Designing a minibinder against phosphoribosylpyrophosphate synthetase

The target was phosphoribosylpyrophosphate synthetase from Pontibacter, possibly just one domain of it. The site combined helices, strands and loops, with hydrophobic side chains among polar and charged ones. The binder was a minibinder of 74 residues. Every structure and binding outcome described here was computed, and none was measured.

Target sequence: MPSYSTLQEAIAALREQGFTHTFIIQNKQIFCPDREQTINPEQLTLLERHPIADPQLGQRELYGFRTHDGALALMTNTYAEYEPEVFENIFSRCVHHTTRRA

Starting binder: MRRRRSERRLALHRRAAERMVRRLRAEGFEVSAEVYESDGGRFYAEITVSRKNADDAIYISERIYAALRRVDRQ

Predicted structure:
């Protein structure tokens, strides 16, 4: 039942679990800088979803995805604060598993 | 009038992002940012992070958006 106090704590924990890739939103698409690739959200499976009440940043969510080729990557919802419709369009296209995490 | 105010707000956000990018580059990151106005009247950044800094992309993004948020409060 992991609970994280800061975004950086959560990132470090998931990096330890093998989430070694990183996603950001670029040109209204998911982009992976370490692979220099645009990512098709329909090829992503959501494995981890961690809400975090960060004392410096405020409310954040950290996502852990698996790609179709088995890579594990992290993304946050920071972009949604500024372009919520773009983010929701992207996020809704990802493959979501039902998870029971607190 | 609305267009002129929007152009002034955009310029303020661009300067803030440029200052933060200079700080990040001084810290050793290869990064750039372009600021745009969203349909909702908020300002967001298109952030480019080099492959060698990919592990830090979330940190870089949070720093840049913190700079934009400070201008939003003015």
């Amino acid at each position: 039942m992991p609970s994280y106090s800061t975004l950086q704590e959560a990132i470090a924990a998931l990096r330890e679990q093998g989430f070694t890739h990183t996603f950001i939103i670029q040109n209204k698409q998911i982009f992976c800088p370490d692979r220099e690739q645009t990512i098709n959200p329909e090829q992503l499976t959501l494995l981890e979803r961690h809400p975090i009440a960060d004392p410096q940043l405020g409310q954040r969510e950290l996502y852990g995805f698996r790609t179709h080729d088995g890579a594990l990557a992290l993304m946050t919802n920071t972009y949604a604060e500024y372009e919520p419709e773009v983010f929701e369009n992207i996020f809704s296209r990802c493959v979501h598993h039902t998870t029971r995490r607190a | 009038m609305r267009r002129r105010r929007s152009e002034r707000r955009l310029a303020l956000h661009r300067r803030a992002a440029e200052r933060m990018v200079r700080r990040l580059r001084a810290e050793g990151f290869e990064v750039s940012a372009e600021v745009y106005e969203s349909d909702g009247g908020r300002f967001y950044a298109e952030i480019t992070v080099s492959r060698k800094n990919a592990d830090d992309a979330i940190y870089i993004s949070e720093r840049i958006y913190a700079a934009l948020r400070r201008v939003d409060r003015q």

In the starting model, the binder's second strand ran beside target Gln26, and the following loop reached target Pro33 to Glu36. The binder's second helix lay across the target from Ile11 and Leu74 to Tyr82. Each mutant was made from the running best and compared with it.

The first mutant, R51G with A54L, was predicted to bind far worse. Binder loop residue Arg51 had hydrogen-bonded to the backbone of target Asp34 and rested against Asp34 and Glu36, whereas glycine made no lasting contact. Leu54 kept the contacts of alanine. Emptying position 51 and loosening the loop may have been costly, but the leucine could also have contributed.

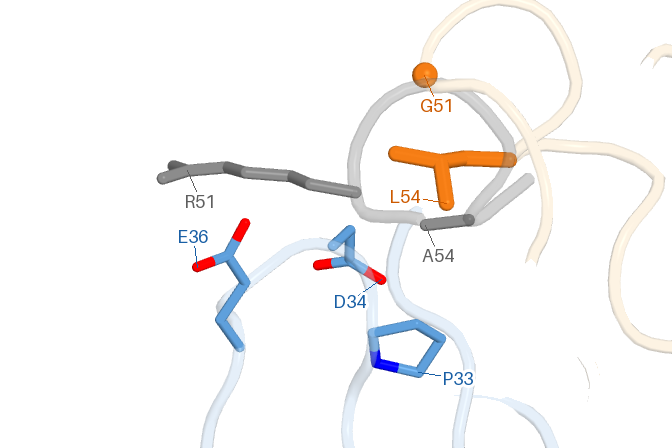
A54L and R51G near target Pro33, Asp34 and Glu36, with old side chains gray, new ones orange and target residues blue. Here and below, any dashes link polar atoms that lie close in one sampled model; the discussion ignores those that don't recur across predictions.

Next came E46D with Y65H, and predicted binding was improved. On the binder's second strand, the shorter Asp46 still lay against target Gln26 and hydrogen-bonded to the Asn27 backbone. On the second helix, His65 kept tyrosine's contact with target Tyr82 but lost Thr78. Binder Ser38 and Asp39 gained hydrogen bonds to target Tyr82 and Glu83, so the smaller side chains perhaps let that region settle differently. Neither swap could be credited alone, and both were carried forward.

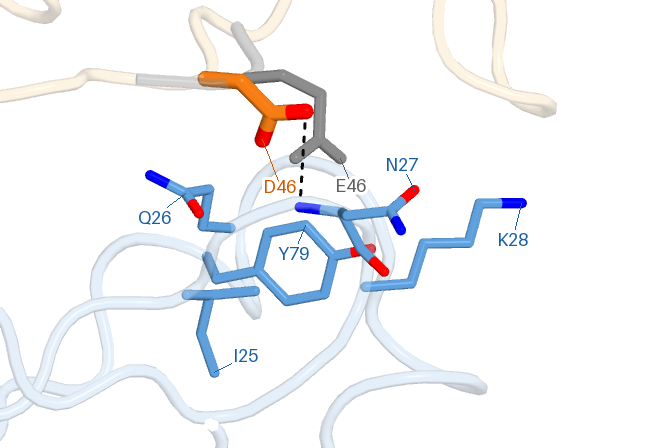
E46D beside target Gln26, Asn27 and Lys28.

The mutant with Y36H and D55R was superior by the score. On the binder's first strand, Tyr36 had only grazed target Tyr79 and Glu83, and histidine made no consistent contact. Loop position 55 hydrogen-bonded to target Arg15 through its backbone with either side chain. Binder Tyr44 regained a contact with target Glu83, but little else explained the gain. This mutant became the running best.

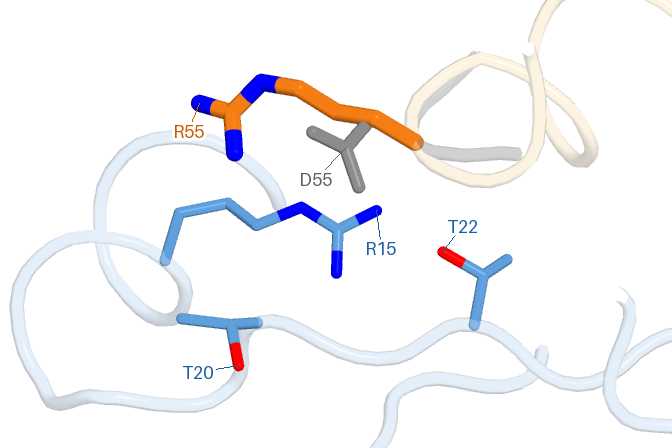
D55R near target Arg15, Thr20 and Thr22.

For S38F with R51K, the predicted effect was negative. Binder Phe38, on the first strand, touched target Glu83 as serine had, while neighboring Tyr44 lost its contact with that residue. Lys51 stayed against target Asp34 and Glu36 without the hydrogen bond to the Asp34 backbone. The bulky ring may have disturbed its neighbors, though the two effects could not be separated. The pair was dropped.

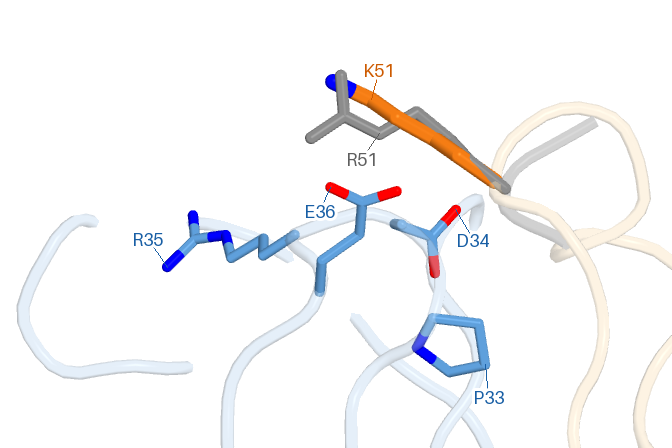
R51K beside target Asp34 and Glu36.

D39S with R70E left predicted binding essentially unchanged. Binder loop residue Asp39 had sat near the like-charged target Glu83, and serine replaced that repulsion with hydrogen bonds. Helix position 70 had no regular target contact in either form. The more agreeable local chemistry brought no evident gain, and the running best stayed.

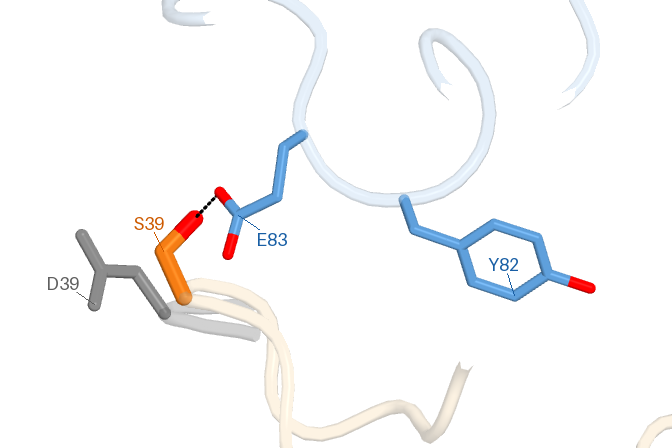
D39S near target Tyr82 and Glu83.

With D46L and E62M, predicted binding was much weaker. Binder Glu62, on the second helix, had formed a salt bridge with target Arg60 and a hydrogen bond with Thr78, while lying against Leu7 and Leu57. Methionine kept the leucine contacts and reached Gln8, but lost both polar links. Binder Leu46 lost the hydrogen bond to target Asn27. Both swaps removed a carboxylate that had polar partners, a likely reason for the drop.

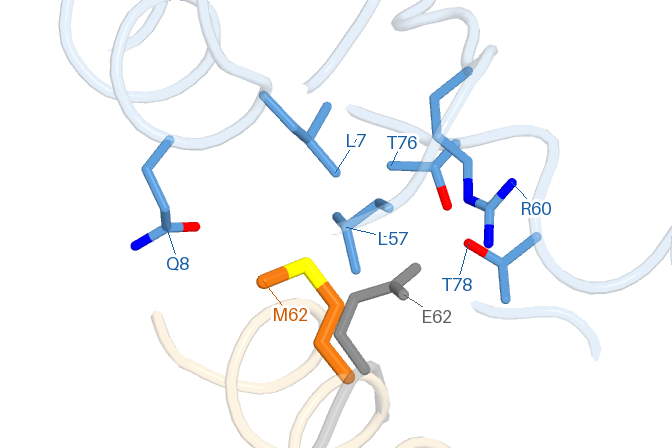
E62M among target Leu7, Leu57, Arg60 and Thr78.

The T48F and R69D mutant was predicted to bind about as well as the running best, which it did not replace. On the binder's second strand, Phe48 made fuller contact with target Gln26 than threonine had. Helix residue Arg69 had formed a salt bridge with target Glu81, but also lay near the positive Arg60. Aspartate traded that repulsion for one with Glu81 and kept a hydrogen bond to target Tyr82. The mixed charges here may have left neither sign with an advantage.

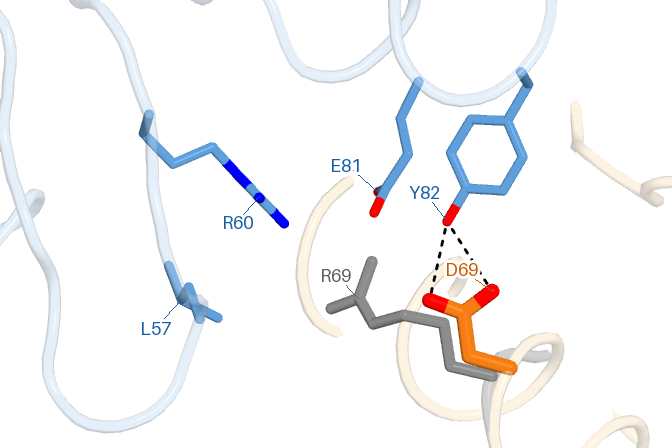
R69D near target Arg60, Glu81 and Tyr82.

R55D with S61N made no real difference to predicted binding and was not kept. Binder Asp55 retained the backbone hydrogen bond to target Arg15, and helix residue Asn61 just brushed target Thr78, where serine had no lasting contact. Since restoring aspartate cost nothing evident, the earlier gain probably did not depend on arginine at 55.

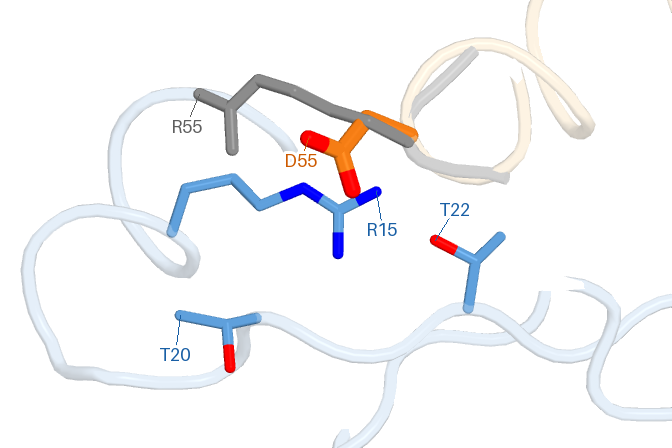
R55D near target Arg15, Thr20 and Thr22.

The S38P and E62R mutant was far inferior by the score. Of the target partners of binder Glu62, arginine kept only Leu57, losing Leu7, the Arg60 salt bridge and the Thr78 hydrogen bond. A positive side chain presumably suited the neighborhood of Arg60 poorly. Binder Pro38 still touched target Glu83, although proline may also have strained its strand.

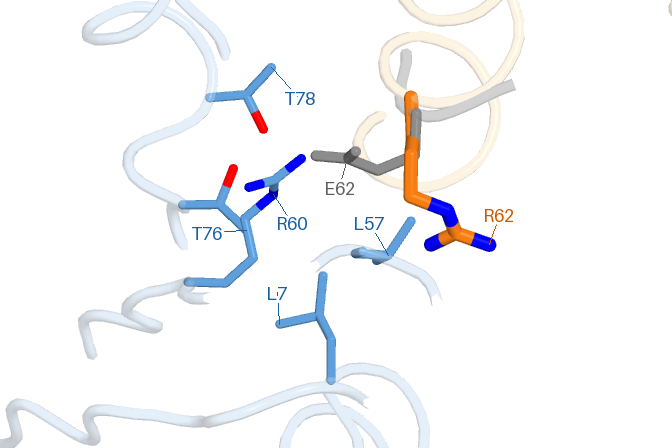
E62R among target Leu57, Arg60 and Thr78.

Predicted binding was reduced when R51Q was combined with A54K. Binder Gln51 exchanged arginine's contacts for hydrogen bonds to target Glu36 and the Pro33 backbone. Lys54, like alanine, hydrogen-bonded through its backbone to target Thr22 and lay against Pro33 and Asp34. The contacts offered no clear cause, but both mutants with a larger residue at 54 had fared worse, suggesting limited room there.

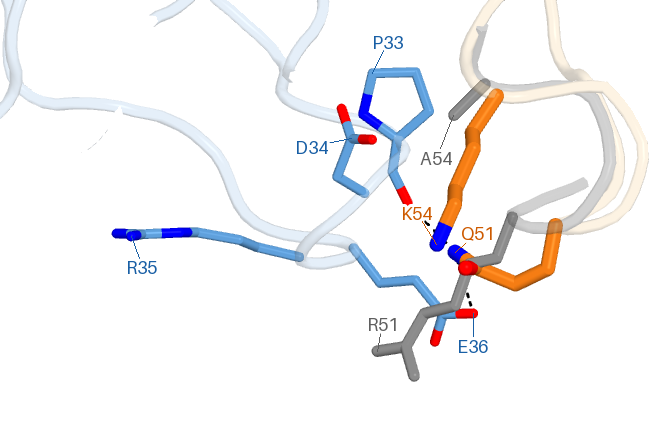
R51Q and A54K near target Pro33, Asp34 and Glu36.

R42E with R51Y had a strongly negative predicted effect. Arg42, on the binder's second strand, had formed a salt bridge with target Glu81 and lain against Tyr82. Glutamate lost the bridge and hardly reached the ring, while binder Tyr51 only skimmed target Pro33, Asp34 and Glu36. Both positions had favored arginine's long reach toward acidic patches in the running best, and weakening both contacts together plausibly explained the loss.

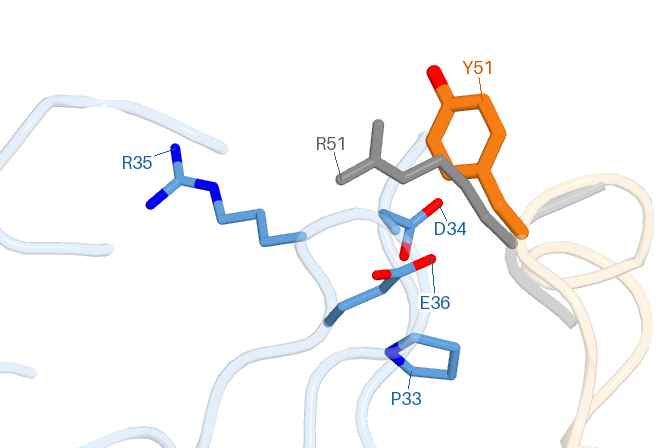
R51Y near target Pro33, Asp34 and Glu36.

After L10R and R14E, predicted binding was about the same. Both positions lay on the binder's first helix and had no persistent target contact before or after, which was consistent with their tolerance of such different chemistry. The running best was retained.

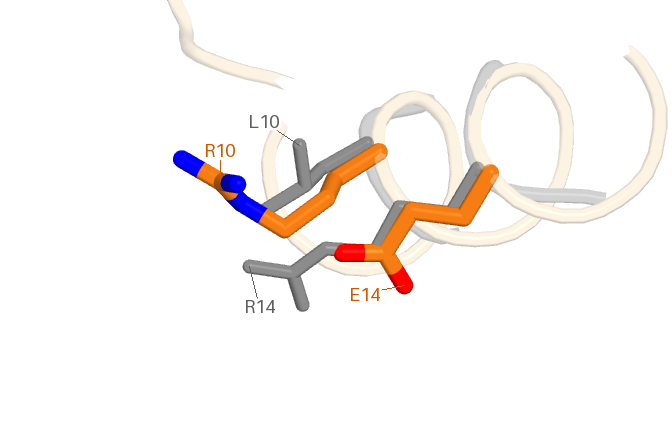
L10R and R14E, with no target residue close enough to be drawn.

The predicted effect of D39R with F43S was neutral, and neither swap was adopted. Binder Arg39 removed the repulsion with target Glu83 but made only a glancing contact with Glu85. On the second strand, binder position 43 scarcely met target Tyr82 as either residue. Both positions appeared peripheral.

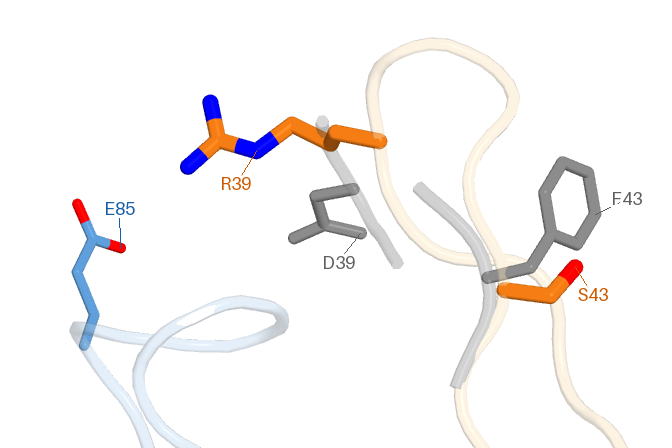
D39R and F43S with target Glu85.

A57I with I58W was predicted to bind much worse. Ile58, on the binder's second helix, had nestled among target Ile11, Thr22, Leu74, Met75 and Thr76. Tryptophan kept these contacts except Met75, and binder Ile57 pressed against target Thr22 and Ile24, which alanine had only grazed. Farther along, binder Glu62 lost contact with target Leu7 and its packing against Thr78, and Arg69 lost its salt bridge. The added bulk probably shifted the helix.

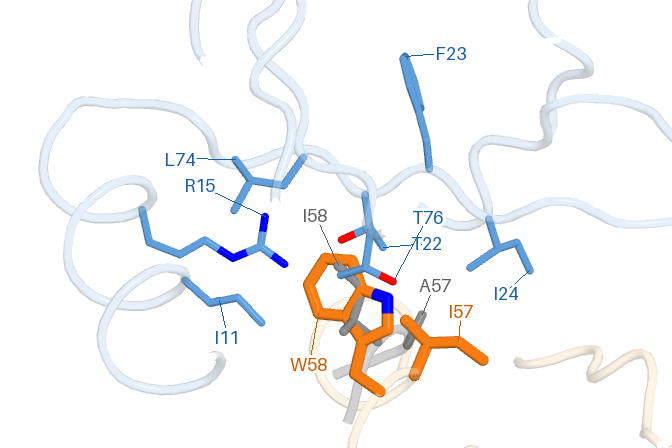
I58W and A57I among target Ile11, Thr22, Ile24, Leu74 and Thr76.

R42F with I58P gave far weaker predicted binding. Binder Pro58 retained target Ile11 and Thr22 but no longer reached Leu74, Met75 or Thr76. Proline also lacks the backbone NH used in helical hydrogen bonding. Binder Phe42 lost the bridge to target Glu81 and barely met Tyr82. An underfilled hydrophobic patch and a distorted helix were plausible causes, with position 42 possibly adding to the loss.

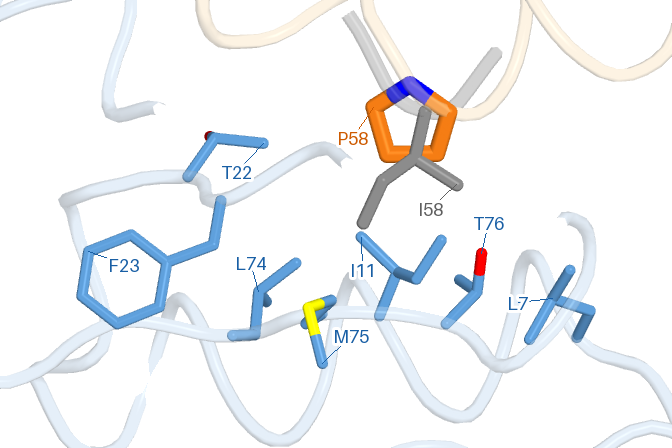
I58P among target Ile11, Thr22, Leu74, Met75 and Thr76.

For R42M with R51P, predicted binding was roughly unchanged, so the running best remained. Binder Met42 lay against target Tyr82 without a salt bridge, and Pro51 touched only target Glu36. Neither arginine was therefore indispensable in the models. At 42, contact with Tyr82 may have mattered more than charge, since arginine and methionine kept it while glutamate and phenylalanine nearly lost it. At 51, proline perhaps made up for lost contacts by stiffening the loop.

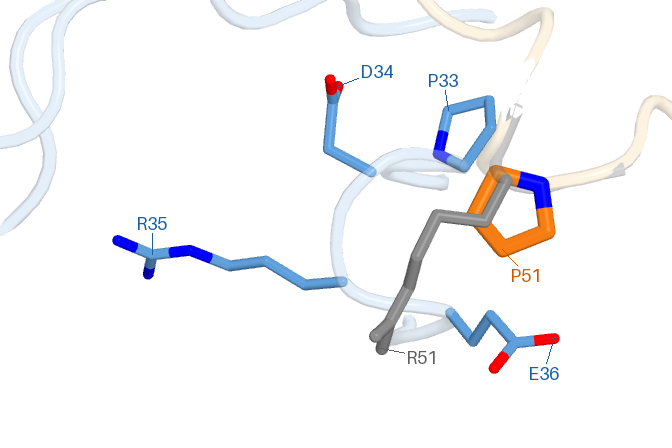
R51P near target Asp34 and Glu36.

The D39E and R69F mutant was level with the running best by the score and was set aside. Binder Glu39 hydrogen-bonded through its backbone to target Glu83, where aspartate had faced a like charge. Phe69 gave up arginine's links to target Glu81 and Tyr82, along with the repulsion from Arg60. Those interactions seemed to offer little net benefit.

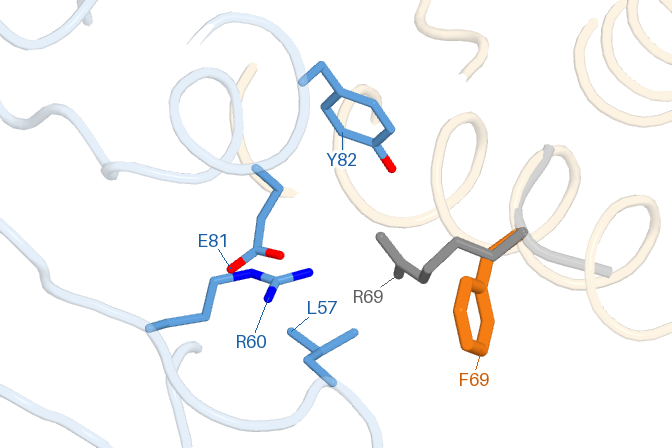
R69F near target Arg60, Glu81 and Tyr82.

Y44F with R69K produced no appreciable change in predicted binding. On the binder's second strand, Phe44 lay against target Tyr79, Tyr82 and Glu83 just as tyrosine had, suggesting that the hydroxyl was unnecessary. Binder Lys69 kept the salt bridge to target Glu81 and lost the hydrogen bond to Tyr82. These swaps were not carried forward.

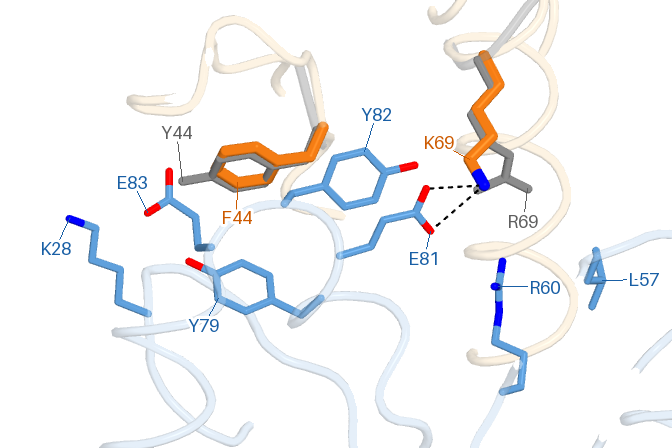
Y44F and R69K near target Tyr79, Glu81, Tyr82 and Glu83.

The overall best design was the third mutant, carrying Y36H, E46D, D55R and Y65H. It was predicted to bind better than the start, and its interface was modelled with confidence.

Final binder: MRRRRSERRLALHRRAAERMVRRLRAEGFEVSAEVHESDGGRFYADITVSRKNARDAIYISERIHAALRRVDRQ

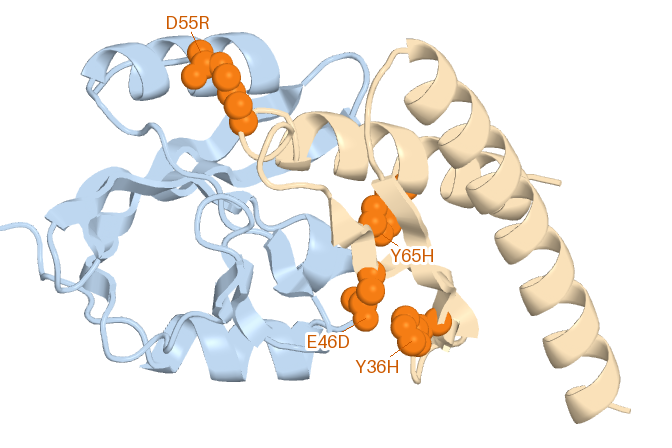
The final complex, with the target pale blue, the binder pale orange and side chains that differ from the start as orange spheres.

Because all swaps came in pairs, the preferences of single positions remained inferences. The predictions favored a medium-sized hydrophobic residue, isoleucine, at binder position 58 against target Ile11, Thr22 and Leu74 to Thr76, and glutamate at 62 to engage target Arg60 and Thr78. On the binder's strand, they favored a short acid at 46 beside target Gln26 and Asn27, and a long, flexible arginine or methionine at 42 against target Tyr82. Either tyrosine or phenylalanine served at 44, and histidine at 65 also met target Tyr82. Arginine or proline suited binder position 51 near target Glu36, while 39, 55 and 69 accepted either charge. The predictions argued against extra bulk at binder positions 54, 57 and 58, proline at 58, replacing the small serine at 38, and removing the acid at 62.